Mutational analysis of a minibinder against a Rhizobium DUF6894 family protein

The target is a DUF6894 family protein from Rhizobium.

Target sequence: MPRYYFNIVSNAATVVDPDGTELATIEDARGEAVKDARALMSQAVLSGKDISGRKIHICDEQGPLLLVVAFSETIKMAD

Starting binder sequence: MSKILEEFKEFLKSLSEEERKEFIEFLKSLKDEKDRQRLKRLVRGQYLILAEGDSEDAEEIAQEGSSLLEGIIDYLQNN

A model of the two together, with the target as the first chain:
């Protein structure tokens, strides 16, 4: 089963995911990144911070960047 | 490591007896590797939020926090 790594990229730093997670597909990995982004934004809002400018870079074991999930694209403006 | 563990113990002491039991039971319930890895990723991301990405040590602190949490979860699930 493939292992995907979820690095959190901000203006000042990158938090490397040293462990990765075994997931069946890149679409599963995207779903995980969406959940991570939403959870982190929720926690940041409780602290009065807007981190929607951050991104998650999804890599596999080979190392190249496969997908970018911007935090802002994981939420939608409510009407 | 032992400093982070002492801080975690102080956090547990700050909870009521019922809150501490609920939190420990939640940690013991994380048997799925995917859910455990998600929690580790969120812990790493939370440390980055707290540091606001301003410290060159923020990434290292985030990695240490998530590694400690994994060790605590493993200990509780086996004891």
């Amino acid at each position: 089963m493939p292992r995907y790594y979820f690095n959190i990229v901000s203006n000042a730093a990158t938090v490397v995911d040293p462990d990765g997670t075994e997931l069946a597909t890149i679409e599963d990995a995207r779903g995980e990144a969406v959940k991570d982004a939403r959870a982190l934004m929720s926690q940041a809002v409780l602290s009065g911070k807007d981190i929607s400018g951050r991104k998650i870079h999804i890599c596999d074991e080979q190392g190249p960047l496969l997908l970018v999930v911007a935090f802002s694209e994981t939420i939608k403006m409510a009407d | 490591m032992s400093k982070i563990l002492e801080e975690f113990k102080e956090f547990l002491k700050s909870l009521s007896e019922e809150e501490r039991k609920e939190f420990i039971e939640f940690l013991k319930s994380l048997k799925d590797e995917k859910d455990r890895q998600r929690l580790k990723r969120l812990v790493r991301g939370q440390y980055l939020i707290l540091a606001e990405g301003d410290s060159e040590d923020a990434e290292e602190i985030a990695q240490e926090g998530s590694s400690l949490l994994e060790g605590i979860i493993d200990y509780l699930q086996n004891n």

All structures and binding effects described here, however plausible, are computed rather than measured.

The first variant combines the binder mutations R41K, G45Y and E59L and is predicted to be damaging. In the starting design, the initial parent, Arg41 on binder helix 3 forms salt bridges with target Glu32 and Asp36, hydrogen-bonds to Thr21 and lies against Phe6 and Asp17. The variant cannot be placed reliably on the target. Lysine may not sustain this network, or tyrosine may crowd the space left by glycine.

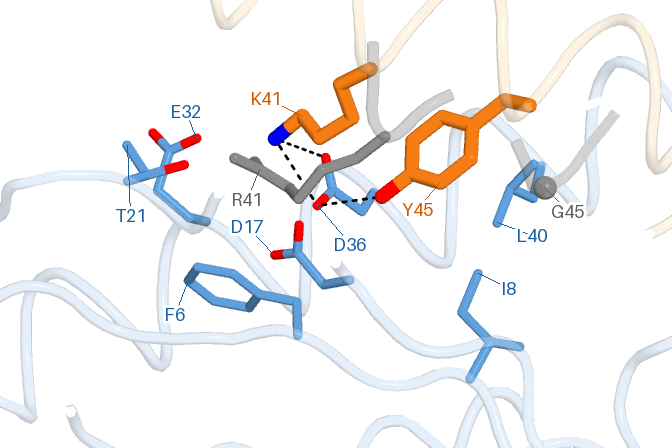
R41K and G45Y (old side chains gray, new orange) with target Phe6, Glu32, Asp36 and Leu40 (blue). Only one of the repeated predictions is pictured each time, with dashes for its possible hydrogen bonds; the description keeps to bonds found in a majority of the models.

R38H, R41H and I49W together are predicted to be damaging. No dependable complex emerges. Histidine, short and mostly neutral, probably cannot replace the arginines' salt bridges, and tryptophan may be too large where binder Ile49 meets target Leu40, Ala44 and Ile51.

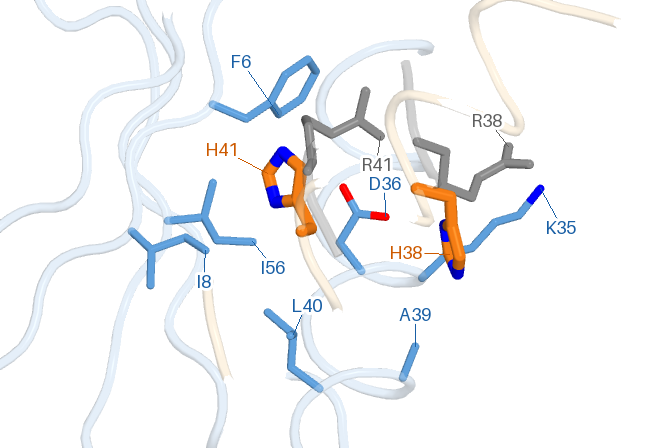
R41H and R38H with target Phe6, Lys35 and Asp36.

For K40N, R41K and Q46L, the predicted effect is damaging. The binding mode is uncertain, but asparagine lacks the charge that pairs binder Lys40 with target Asp19. Every variant so far replaces binder Arg41, which suggests its importance without isolating it.

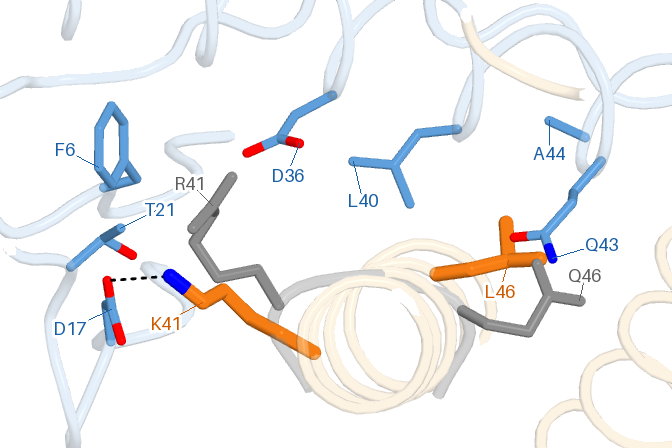
R41K and Q46L with target Phe6, Asp36 and Gln43.

D54E, in the loop after helix 3, is predicted to be advantageous, and this variant becomes the parent. Neither acid makes a steady contact with the target. Binder Ala62 gains contact with target Val15, but the contacts offer no direct explanation.

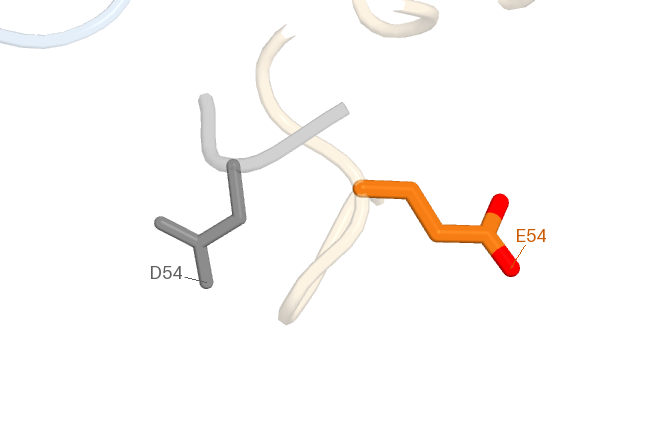
D54E, with no target residue near enough to draw.

The pair R38E and R41L is predicted to be severely damaging. Both parent arginines form salt bridges with target Asp36, and without them the binder has no reliable placement. An acid and a hydrocarbon presumably suit this negatively charged patch poorly.

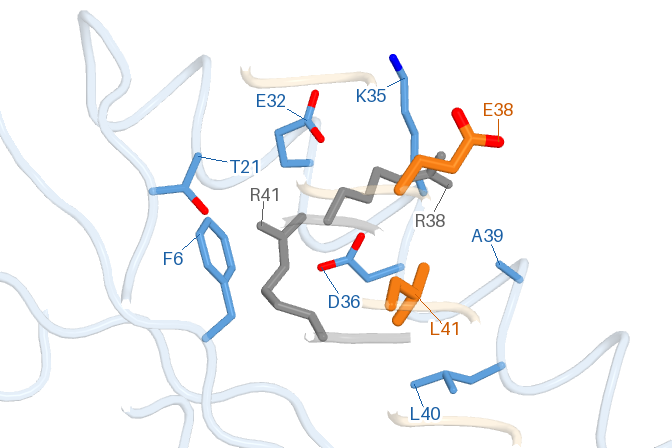
R41L and R38E with target Phe6, Glu32 and Asp36.

R44I, on helix 3, is predicted to be damaging. Binder Arg44 pairs with target Asp17 and Asp19 and rests on Val15, whereas isoleucine only grazes Val15 and Pro18. The lost salt bridges are the likely cause, although binder helix 4 also loses contact with target Val15.

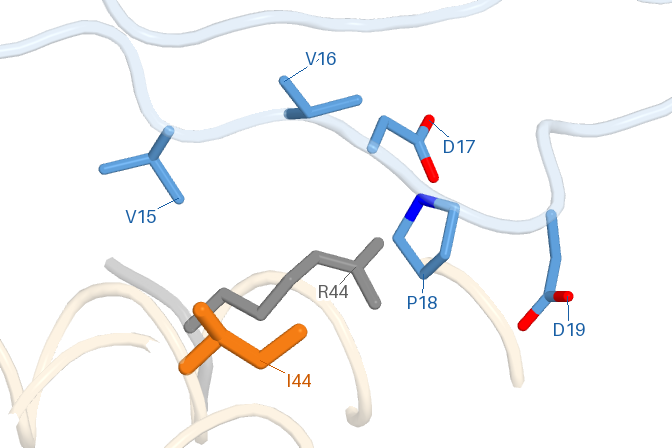
R44I with target Val15, Asp17, Pro18 and Asp19.

Combining Q37N and L42I on helix 3 is predicted to be advantageous, and both are carried forward. The shorter amide of binder Asn37 stays against target Asp19 and exchanges contact with Thr21 for a hydrogen bond to the Gly20 backbone. Binder Ile42 touches target Asp36 and Leu40, as leucine does. The new bond may help, as may another from binder Glu52 to the target Ala12 backbone, but neither mutation is tested alone.

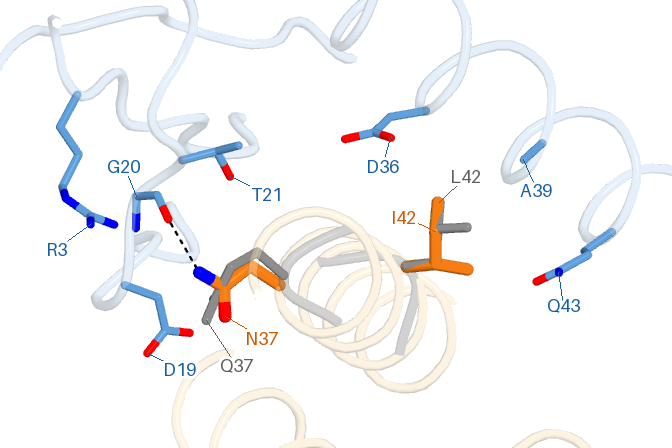
Q37N and L42I with target Asp19, Gly20, Thr21 and Asp36.

The helix 3 mutation L48I is predicted to be damaging. Binder Leu48 reaches both Val15 and Arg54 of the target, while isoleucine retains only Val15. Binder Glu52 also loses hydrogen bonds to target Ser10 and Ala12. Branching closer to the backbone appears to fit this site less well.

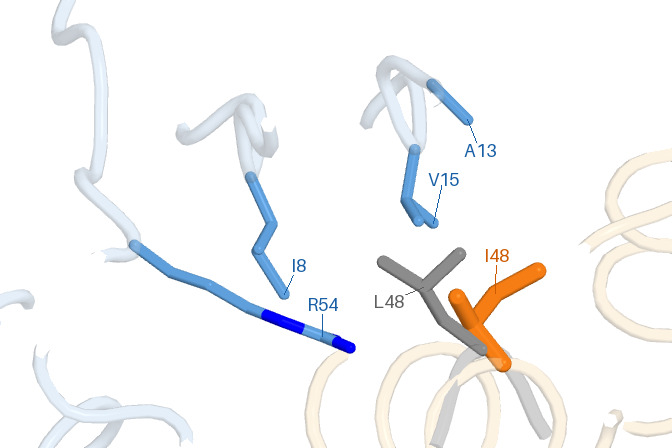
L48I with target Val15 and Arg54.

A variant carrying K34R, I49L and Q63M is predicted to be advantageous and becomes the parent. Binder Arg34 preserves contacts with target Thr21 and Leu23. Binder Leu49 still meets target Ala44 and now lies against Lys49, giving up Ile51 and a backbone hydrogen bond. On helix 4, binder Met63 trades a hydrogen bond to the target Val16 backbone for packing against Pro18. New hydrogen bonds also link binder Gly45 and Glu59 to target Arg54 and Thr14, respectively. Better nonpolar packing may contribute, but no single mutation can be credited.

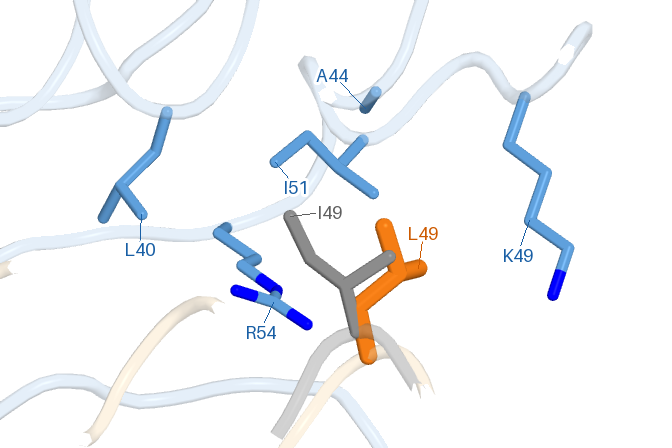
I49L with target Ala44, Lys49 and Ile51.

Q46L with E59I is predicted to be strongly damaging. Binder Leu46 loses a hydrogen bond to target Gln43 but adds contact with Leu40. Binder Ile59 keeps target Ala13, yet its nonpolar side chain cannot bond to the Thr14 backbone as glutamate does. That loss, with the release of binder Glu52 from target Ser10 and Arg54, may underlie the result.

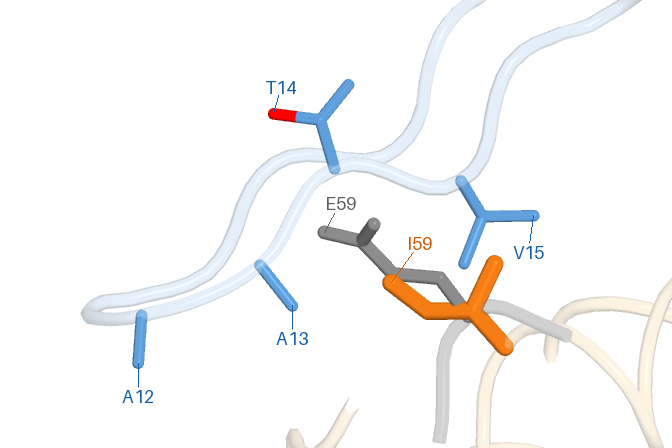
E59I with target Ala13 and Thr14.

On helix 4, A62V is predicted to be highly damaging. Both alanine and valine touch target Val15, and no contact is lost, so the contacts explain little. Valine may be too bulky here or less suited to the helix. Binder Glu33 also approaches the like-charged target Glu22.

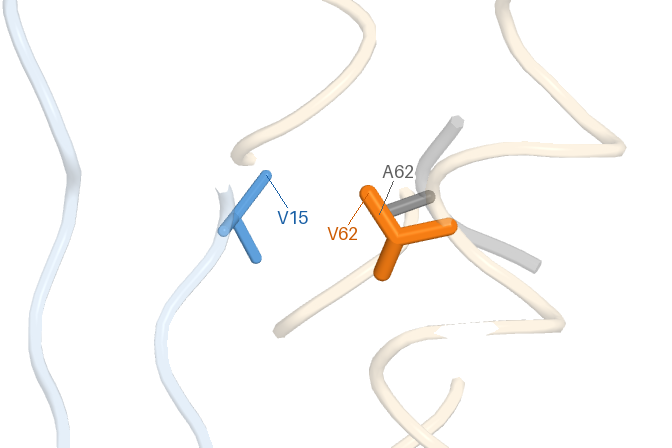
A62V with target Val15.

R38Y is predicted to be tolerated, with no clear gain, so the parent is kept. Binder Arg38 bonds to the target Lys35 backbone and pairs with Asp36, whereas tyrosine lies against both residues. Its ring may compensate for the missing polar interactions.

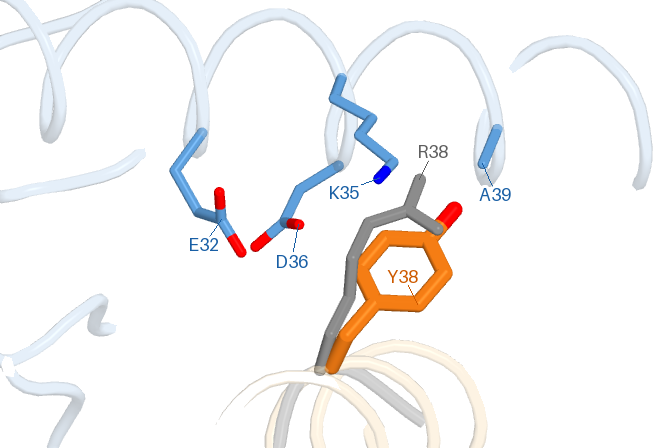
R38Y with target Lys35 and Asp36.

Together, L48I, A58L and E59I are predicted to be severely damaging. Binder Ile48 loses target Arg54, and binder Ile59 loses target Thr14, while position 58 makes no steady contact before or after. Both losses echo earlier variants and plausibly contribute.

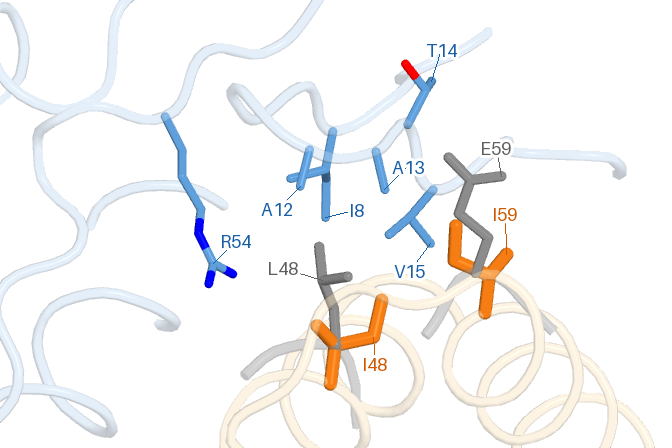
E59I and L48I with target Ala13, Thr14, Val15 and Arg54.

L48I alone, made in the current parent, is predicted to be strongly damaging. The side chain again loses target Arg54, as does the backbone of binder Gly45. Because leucine and isoleucine are isomers, the result points to shape rather than hydrophobicity.

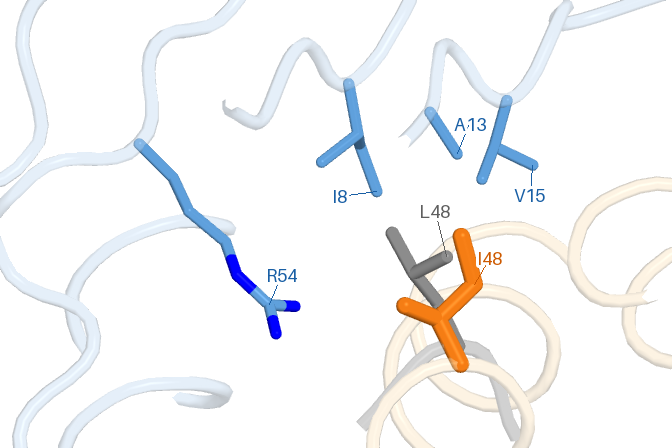
L48I with target Ile8, Val15 and Arg54.

By itself, Q46L is predicted to be neutral and is not retained. Added contact with target Leu40 may offset the lost hydrogen bond to Gln43. This implicates E59I in the earlier damage from Q46L with E59I.

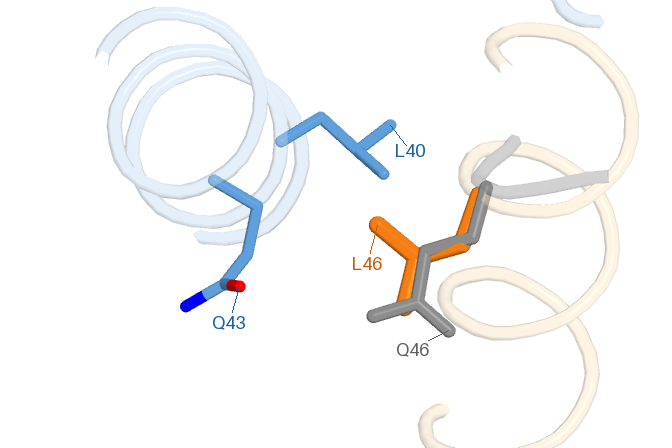
Q46L with target Leu40 and Gln43.

The prediction for R38A with I61L is damaging. Binder Ala38 merely brushes target Glu32 and leaves Lys35 and Asp36, while binder position 61 has no steady contact in either form. Binder Glu52 also loses its polar partners. Since tyrosine is tolerated, position 38 may need bulk more than charge, though an effect of I61L cannot be excluded.

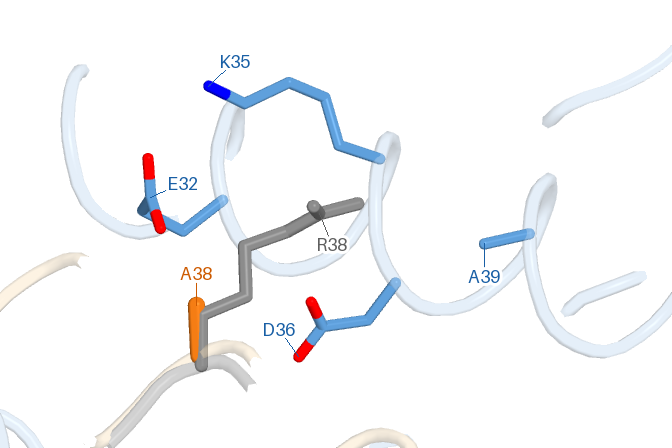
R38A with target Glu32, Lys35 and Asp36.

E6K with Q46L is predicted to be tolerated without benefit, leaving the parent unchanged. Binder position 6, on helix 1, has no steady target contact with either charge, and Leu46 repeats its exchange of a hydrogen bond for packing.

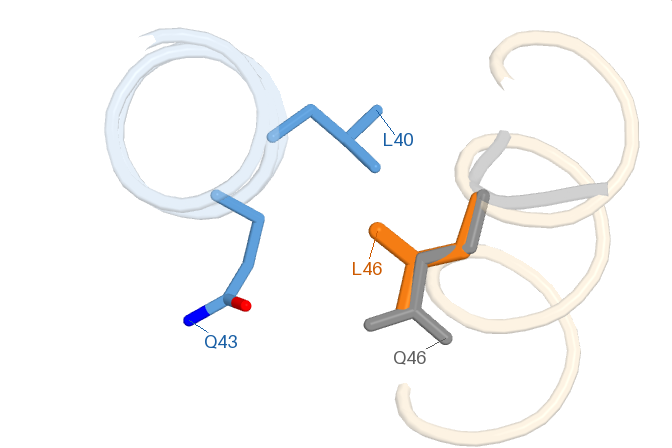
Q46L beside target Leu40 and Gln43.

Introduced into the current parent, R44I is predicted to be severely damaging. This time no trustworthy complex is obtained, consistent with a need for the salt bridges from binder Arg44 to target Asp17 and Asp19.

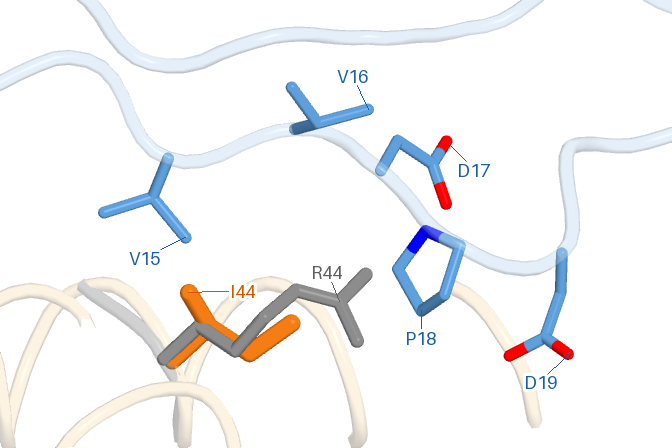
R44I with target Val15, Asp17 and Asp19.

The best design carries K34R, Q37N, L42I, I49L, D54E and Q63M. It is predicted to be far better than the starting design, and its interface is modelled with confidence.

Final binder sequence: MSKILEEFKEFLKSLSEEERKEFIEFLKSLKDERDRNRLKRIVRGQYLLLAEGESEDAEEIAMEGSSLLEGIIDYLQNN

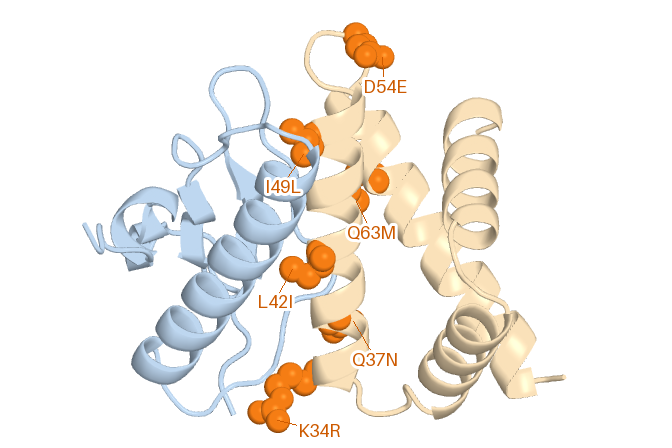
The final complex, with the target pale blue, the binder pale orange and side chains that differ from the start as orange spheres.

The predictions favor a binder whose helix 3 presents positive charges to the target's acids: Arg41 to target Glu32 and Asp36, Arg44 to target Asp17 and Asp19, and Lys40 to target Asp19. They also favor binder Leu48 and a small Ala62 against target Val15, and binder Glu59 at the target Thr14 backbone. Binder Glu52, never mutated, engages target Ser10 and Arg54. The binder's Glu54 is favored on its own, whereas Arg34, Asn37, Ile42, Leu49 and Met63 are supported only in combinations. Binder position 38 accepts arginine or tyrosine, and position 46 glutamine or leucine. The changes to avoid are isoleucine at 44 or 48, valine at 62 and, on less direct evidence, isoleucine at 59, alanine at 38 and replacement of Arg41.